Student: The target is a hemerythrin from a bilaterian animal, possibly just one domain: MGKHAIPEPYKWNDSFQVFYDSIDKQHQGLFDGVFAVEKAPGDGGKLAALVKIVGDHFSAEEAMMTAKNYPAFSDHKAKHDEFLGTIKGLSAPVDGKTVDFAKDWLVNHIKEIDFGYKGKL

The starting binder is a nanobody, numbered sequentially along its chain: QVKLEESGGGSVQAGGSLRLSCAASGHTSKFAYMGWFRQVPGKEREGVARILTGINKTWYADSVRDRFTISQDNAKNTVYLQMNSLKLEDTAIYYCTLAYLSGSFRRQDWSVWGQGTQVTVSS

In silico complex, binder last:
């Protein structure tokens, strides 16, 4: 288990705000995407949709970082690349431990890593 | 706080096998990356194998794929590296390592390191 509690039900809430409207909306979509896989782990379509929304979100977030020459961009991108590579390697059905990993990763990435760019993008 | 202790290193003839062990103490995370890097004198540490504990997902460097196997025993907080068909080029100091949230083959992603165990392959 990571440092931060996993919300139950698994849903974005105001404690995850980074205060950029586009990013906060994208984060809400990520929580919804992980939850969709949790509810239908045999559905390869939901897994593929999650992979796509994660990839699109990381690209958009990274673009905001590079536009501002954010100092921790390279280390932040490395974390994105690792997670994206992990979920691209998954196949349906997605087992419960893997769903739990994705839930834990997203919560802790937002609060431990994304919070670092608050007010700087 | 987290400590890593490697064991199982030694000398072996080419074609032989060794099994490395890495015991983690103080470890509390359900999901962590653990892995093995190796270092030949005069070169940078290179990634060998890594595992995401809790879900048993593994990755290997191309040079060791199909010869080395990384595995875990979560009850003992221990990761193993089974090294088969060893070659002279596998001679190195092998370091166990641990990271949270990220654990690529980039050395800088890893935060906790063991002291290393020597593996020597001779012909």
């Amino acid at each position: 288990m990571g440092k931060h509690a996993i919300p139950e039900p698994y849903k974005w809430n105001d404690s995850f705000q980074v205060f950029y409207d586009s990013i906060d909306k994208q984060h809400q979509g990520l929580f919804d995407g992980v939850f969709a896989v949790e509810k239908a782990p045999g559905d390869g379509g939901k897994l593929a949709a999650l992979v796509k929304i994660v990839g699109d979100h990381f690209s958009a977030e990274e673009a905001m970082m590079t536009a501002k020459n954010y100092p921790a961009f390279s280390d932040h991108k490395a974390k994105h690349d690792e997670f994206l590579g992990t979920i691209k390697g998954l196949s349906a059905p997605v087992d419960g431990k893997t769903v739990d990993f994705a839930k834990d990763w997203l919560v802790n990435h937002i609060k431990e890593i994304d919070f670092g760019y608050k007010g700087k993008l | 706080q987290v400590k890593l202790e490697e064991s199982g290193g030694g000398s072996v003839q080419a074609g032989g096998s060794l099994r490395l062990s890495c015991a983690a103490s103080g470890h509390t995370s359900k999901f962590a990356y653990m892995g093995w890097f190796r270092q030949v004198p005069g070169k940078e540490r290179e990634g060998v194998a890594r595992i995401l504990t809790g879900i048993n997902k593994t990755w290997y460097a191309d040079s060791v794929r199909d010869r080395f196997t990384i595995s875990q025993d979560n009850a003992k907080n221990t990761v193993y590296l089974q090294m088969n068909s060893l070659k002279l080029e596998d001679t190195a100091i092998y370091y166990c390592t641990l990271a949270y949230l990220s654990g690529s083959f980039r050395r800088q992603d890893w935060s906790v390191w063991g002291q290393g165990t020597q593996v020597t392959v001779s012909s």

Where does it sit?

Tutor: On a helical face. The binder's Phe31, Leu52 and Ile55 gather around target Phe101, and its Leu101 lies by target Trp105 and Asn108. Binder Lys30, Arg50 and Arg106 form salt bridges with target Asp100, Glu82 and Asp75, respectively. All structures and effects here are computed, so real binding may differ.

Student: What's Arg50Gln + Ile55Asn + Arg106Lys in the nanobody likely to do to binding?

Tutor: Likely diminish it greatly. Glutamine lacks the charge that paired with target Glu82, and asparagine puts a polar group against target Phe101. Lysine stays positive, but has less reach toward target Asp75. The variant has no reliable pose, so these explanations are inferences.

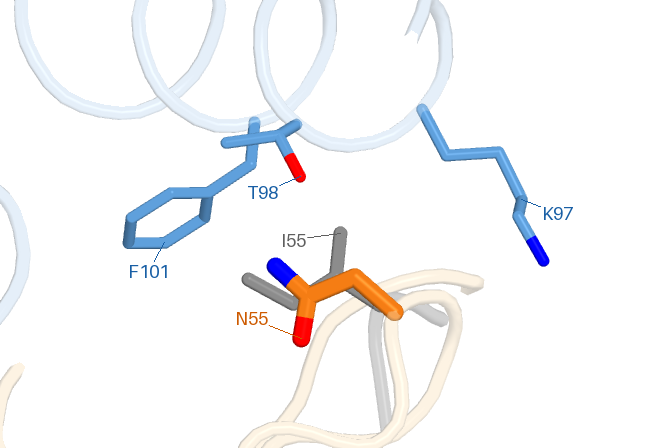
Ile55Asn overlaid on the earlier pose near target Lys97, Thr98 and Phe101, with the old side chain gray, the new one orange and the target blue. Dashes in these pictures mark polar contacts in a single prediction; a bond that most other predictions lack is treated as absent in the text.

Student: How would you describe the impact of Tyr33Ile + Ser102Thr + Ser104Pro + Arg106Gly?

Tutor: Strongly negative, most likely. The ring resting against target Glu82 goes, as does the charge facing target Asp75. Proline and glycine could also reshape CDR3, the third binding loop. With the placement uncertain, I can't separate these effects.

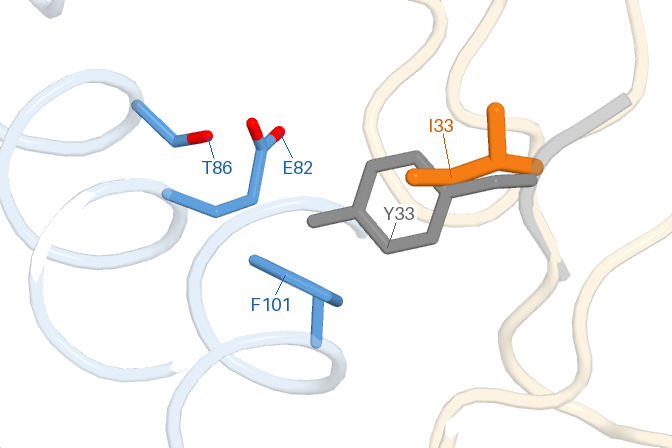
Tyr33Ile overlaid on the earlier pose, with target Glu82, Thr86 and Phe101.

Student: Say whether Tyr33Phe + Ile55Asn + Trp59Val + Ser102Lys raises predicted binding.

Tutor: It doesn't; it lowers it sharply, and no dependable pose emerges. Binder position 55 again turns polar beside target Phe101, while the new lysine replaces a serine touching target Lys79, where like charges may repel.

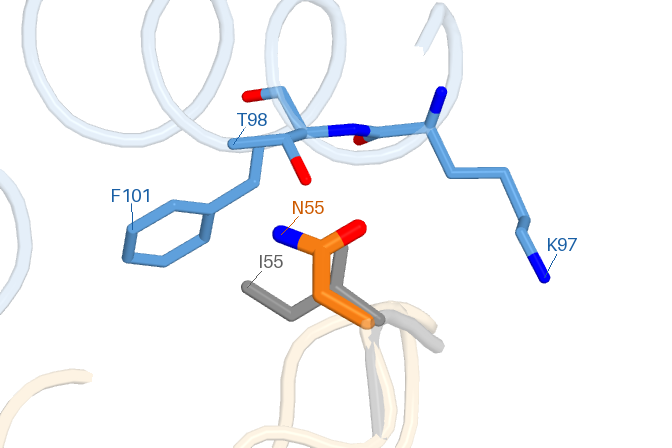
Ile55Asn superimposed on the earlier pose, beside target Lys97, Thr98 and Phe101.

Student: Is the Phe31Tyr + Ala32Thr + Tyr33His + Leu101Phe variant expected to bind less well than the best design so far?

Tutor: Yes, much weaker binding is predicted. The binder's Phe31 lay against target Asp100, Phe101 and Asp104, and its Leu101 against target Asn108. Larger replacements might fit poorly, but the new pose is too uncertain to tell.

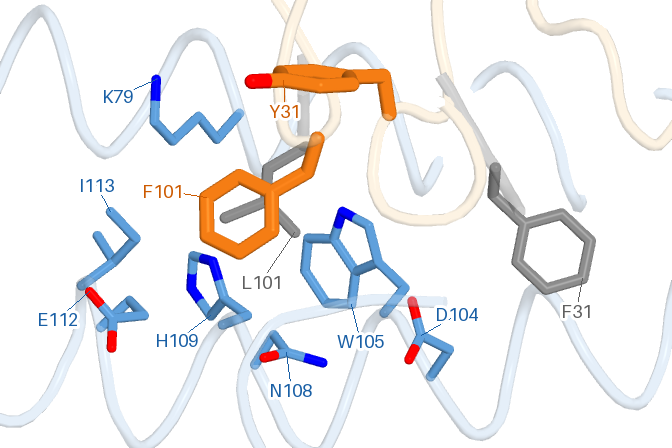
Leu101Phe and Phe31Tyr, with target residues including Asp104, Trp105 and Asn108.

Student: Characterise the effect of Phe31Leu + Leu52Met + Leu101Ala + Asp109Asn.

Tutor: Very unfavourable: predicted binding suffers. Both binder Phe31 and Leu52 touched target Phe101, and alanine offers target Asn108 less surface than leucine did. Poorer nonpolar packing is plausible, though the binder can't be placed with confidence.

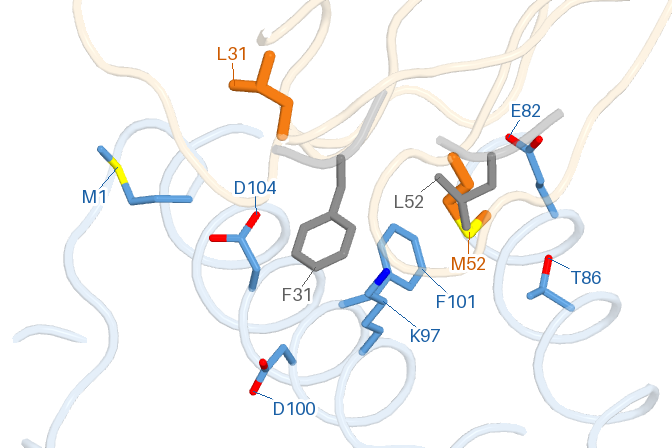
Phe31Leu and Leu52Met, with target residues including Asp100, Phe101 and Asp104.

Student: What's Ala32Tyr alone likely to do?

Tutor: Likely next to nothing. Neither alanine nor tyrosine makes lasting contact with the target in this pose, so the ring seems tolerated but unused. We keep the starting design.

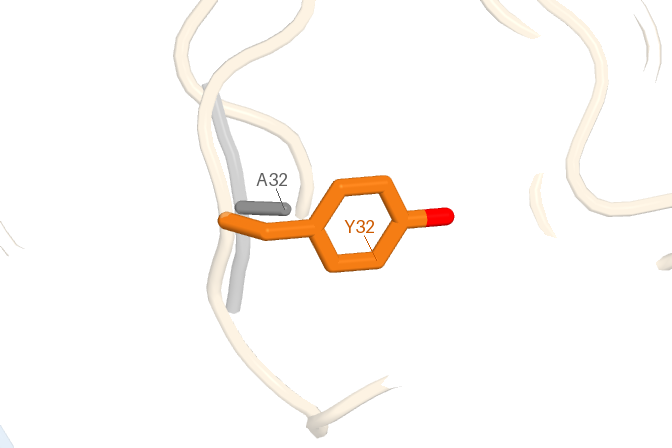
Ala32Tyr, with no target residue close enough to draw.

Student: How would you describe the impact of Phe31Met + Leu52Trp + Ser104Lys + Arg106Gln?

Tutor: Heavily negative, most likely. Tryptophan may crowd target Phe101, methionine gives up a flat ring beside it, and glutamine can't form a salt bridge with target Asp75. There is no trustworthy pose to show which matters.

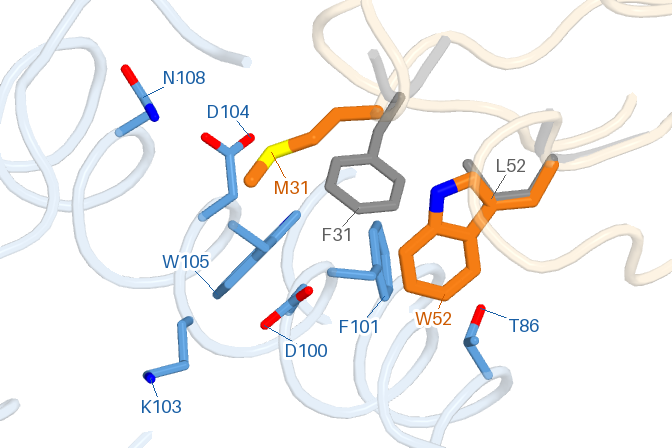
Phe31Met and Leu52Trp overlaid on the earlier pose, near target Thr86, Asp100, Phe101 and Asp104.

Student: Say whether Phe31Ala + Leu101Arg + Asp109Thr raises predicted binding.

Tutor: It doesn't; modelled binding falls steeply. Alanine strips away the ring that covered target Phe101, and arginine brings a long, charged chain toward target Asn108. Either could hurt, but the geometry is unresolved.

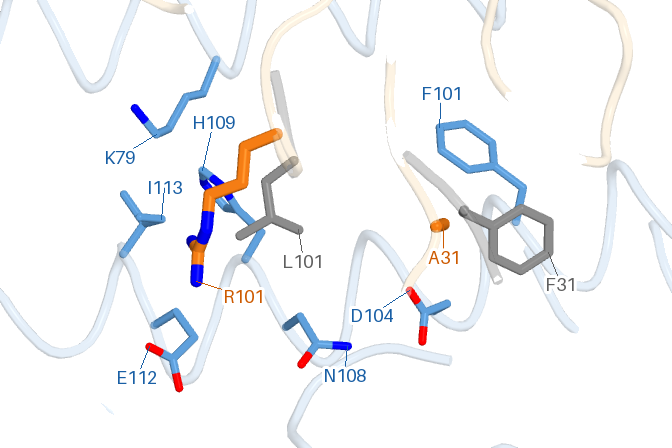
Leu101Arg and Phe31Ala overlaid on the earlier pose, near target Phe101, Asp104, Asn108 and Ile113.

Student: Would the Phe31Leu + Tyr33His + Arg50Thr + Leu101Gly variant be expected to bind less well?

Tutor: Yes, far weaker binding is expected, with no settled pose. Both binder residues that engaged target Glu82, Tyr33 and Arg50, are replaced, and the side chains at 31 and 101 shrink. Probably too much support goes at once.

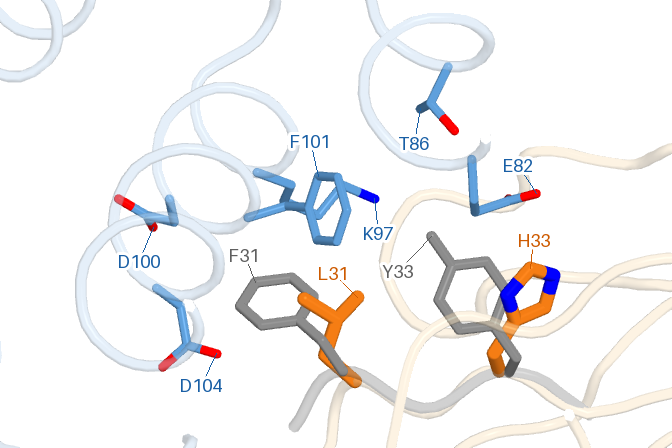
Phe31Leu and Tyr33His overlaid on the earlier pose, near target Glu82, Asp100, Phe101 and Asp104.

Student: Characterise the effect of Gly54Val.

Tutor: Very favourable: predicted binding improves greatly. Glycine only grazed target Lys97, whereas valine rests on target Phe101, a contact binder Ile55 gives up. Binder Tyr100 also gains hydrogen bonds to target Asp104 and Asn108. The branched nonpolar group probably fills space beside the aromatic ring and seats the binder better. This becomes the best design so far.

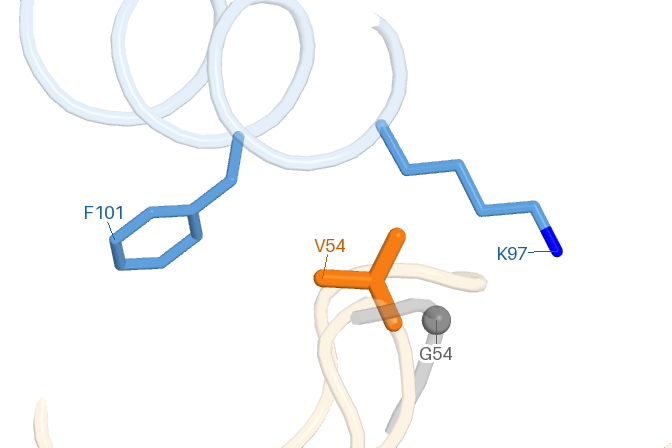
Gly54Val, with target Lys97 and Phe101.

Student: What's adding Ser102Gln likely to do?

Tutor: Likely diminish binding. Serine touched target Lys79, and glutamine touches both that and target Glu82, without gaining a hydrogen bond. The contacts don't explain the drop, though an unpartnered amide could be costly in this pose. We carry only Gly54Val forward.

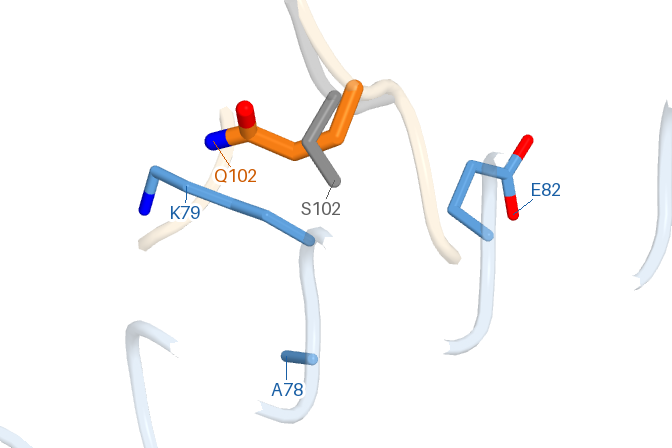
Ser102Gln, with target Ala78, Lys79 and Glu82.

Student: How would you describe the impact of Ala32Tyr + Ile55Val + Leu101Pro + Ser102Gln?

Tutor: Positive, most likely, making this the best design so far. The pose shifts. Binder Tyr32 takes over from Phe31 against target Asp100, Phe101 and Asp104, hydrogen bonding to Asp104 and the Asp100 backbone. Binder Pro101 lacks leucine's backbone hydrogen bond to target Trp105, but nestles against target Phe101, Asp104, Trp105 and Asn108.

Binder Gln102 now hydrogen bonds to target His109 and the Trp105 backbone, binder Lys30 pairs with target Asp104, and binder Val55 sits at the margin. Neither Ala32Tyr nor Ser102Gln helped alone, so their value seems to depend on the shifted pose. No single mutation can take the credit.

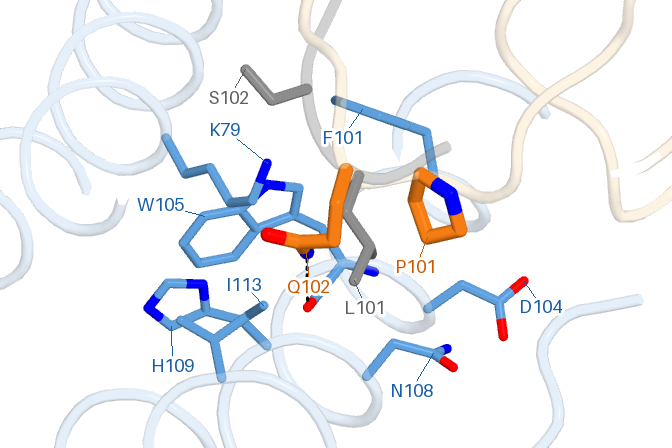
Leu101Pro and Ser102Gln, with target residues including Phe101, Trp105, Asn108 and His109.

Student: Say whether Lys30Arg + Tyr100Gly + Ser111Val raises predicted binding.

Tutor: It does, and we keep all three. Arginine preserves the salt bridge to target Asp104 and adds hydrogen bonds to the backbone of target Gly2 and His4, as its broad guanidinium group allows. Binder Tyr100 had been lying against the target's first residues; glycine abandons those contacts, perhaps making room, while binder Val111 newly touches target Met1. Binder Gln102 also gains hydrogen bonds to target Trp105 and Asn108, though binder Tyr33 loses its packing against target Glu82.

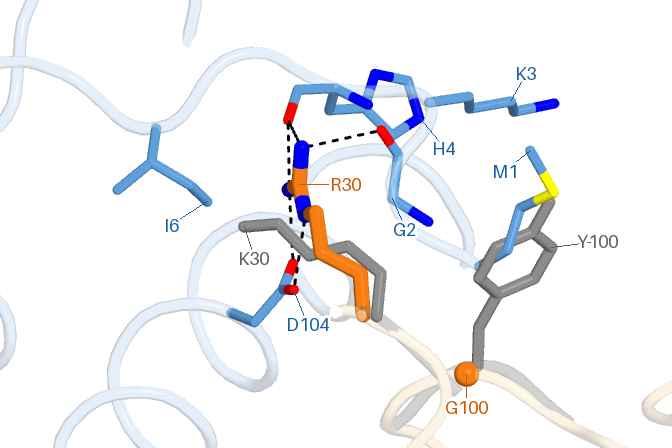
Lys30Arg and Tyr100Gly, with target Met1, Gly2, Lys3, His4, Ile6 and Asp104.

Student: Is the Arg30Met + Phe31Leu + Ser104Asn + Asp109Glu variant expected to bind less well than the best design so far?

Tutor: Yes, weaker binding is predicted, so we leave these out. Methionine still touches target Asp104 but loses arginine's salt bridge and backbone hydrogen bonds. Binder Leu31 lets go of target Met1, and binder Gln102 loses hydrogen bonds to target Trp105 and Asn108. Little changes at binder positions 104 and 109, where glutamate keeps aspartate's salt bridge to target Lys79. I suspect the lost polar network.

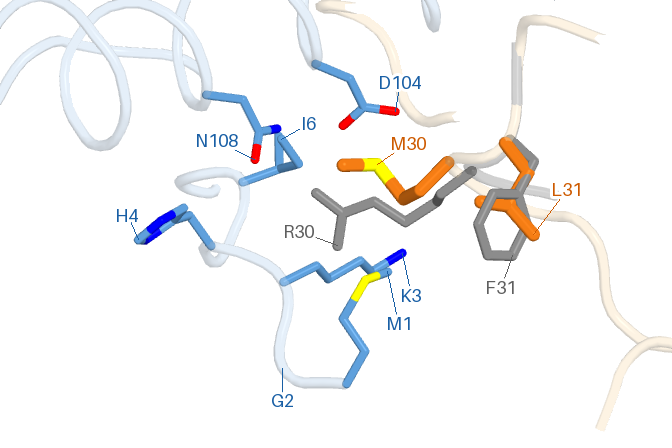
Arg30Met and Phe31Leu, with target residues including Met1, Gly2, His4 and Asp104.

Student: Characterise the effect of Tyr33Phe + Arg50His + Gly103Tyr + Arg106Asn.

Tutor: Unfavourable: predicted binding suffers. Target Glu82 loses its hydrogen bond from binder Tyr33 and its salt bridge from binder Arg50. Asparagine offers target Asp75 only a hydrogen bond in place of a salt bridge, and binder Tyr32 and Gln102 lose hydrogen bonds too. In return, binder Phe33 touches target Phe101, while binder Tyr103 and Lys57 engage target Glu82, the lysine through a salt bridge. Apparently that isn't enough.

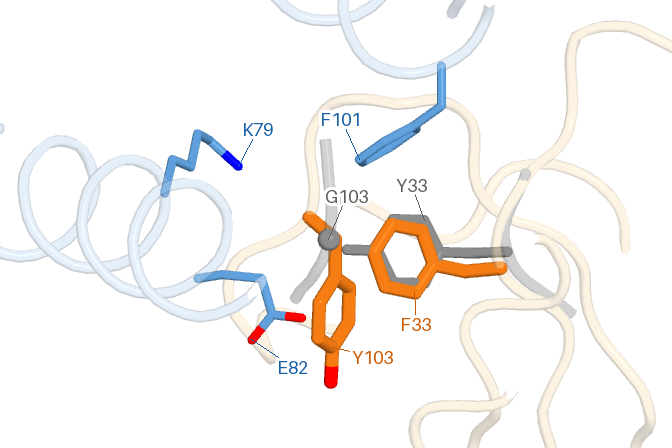
Gly103Tyr and Tyr33Phe, with target Lys79, Glu82 and Phe101.

Student: Which design is best overall?

Tutor: The one carrying Lys30Arg + Ala32Tyr + Gly54Val + Ile55Val + Tyr100Gly + Leu101Pro + Ser102Gln + Ser111Val. It has a confidently modelled interface and is predicted to bind far better than the start: QVKLEESGGGSVQAGGSLRLSCAASGHTSRFYYMGWFRQVPGKEREGVARILTVVNKTWYADSVRDRFTISQDNAKNTVYLQMNSLKLEDTAIYYCTLAGPQGSFRRQDWVVWGQGTQVTVSS

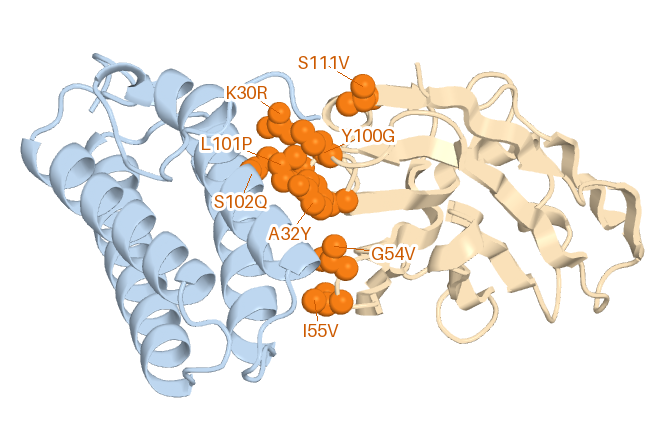
The whole final complex, with the target pale blue, the binder pale orange and side chains that differ from the start as orange spheres.

Student: So what does this target want from a binder?

Tutor: The predictions favour nonpolar cover for target Phe101, from binder Leu52, Val54, Pro101 and the ring of Tyr32. Valine at 54 has the clearest support, since it helped alone. Around that core they favour polar groups with partners: binder Tyr32 and Arg30 at target Asp104, with the arginine also reaching the target's N-terminal backbone, and binder Gln102 at target Trp105, Asn108 and His109.

They also favour complementary charges, with binder Arg50 and the Tyr33 hydroxyl facing target Glu82, binder Arg106 facing target Asp75, and an acid at binder 109 facing target Lys79. Avoid removing those arginines, thinning the cover on target Phe101 or adding an amide with nothing to bond to, bearing in mind that most of these warnings come from mutations made in groups.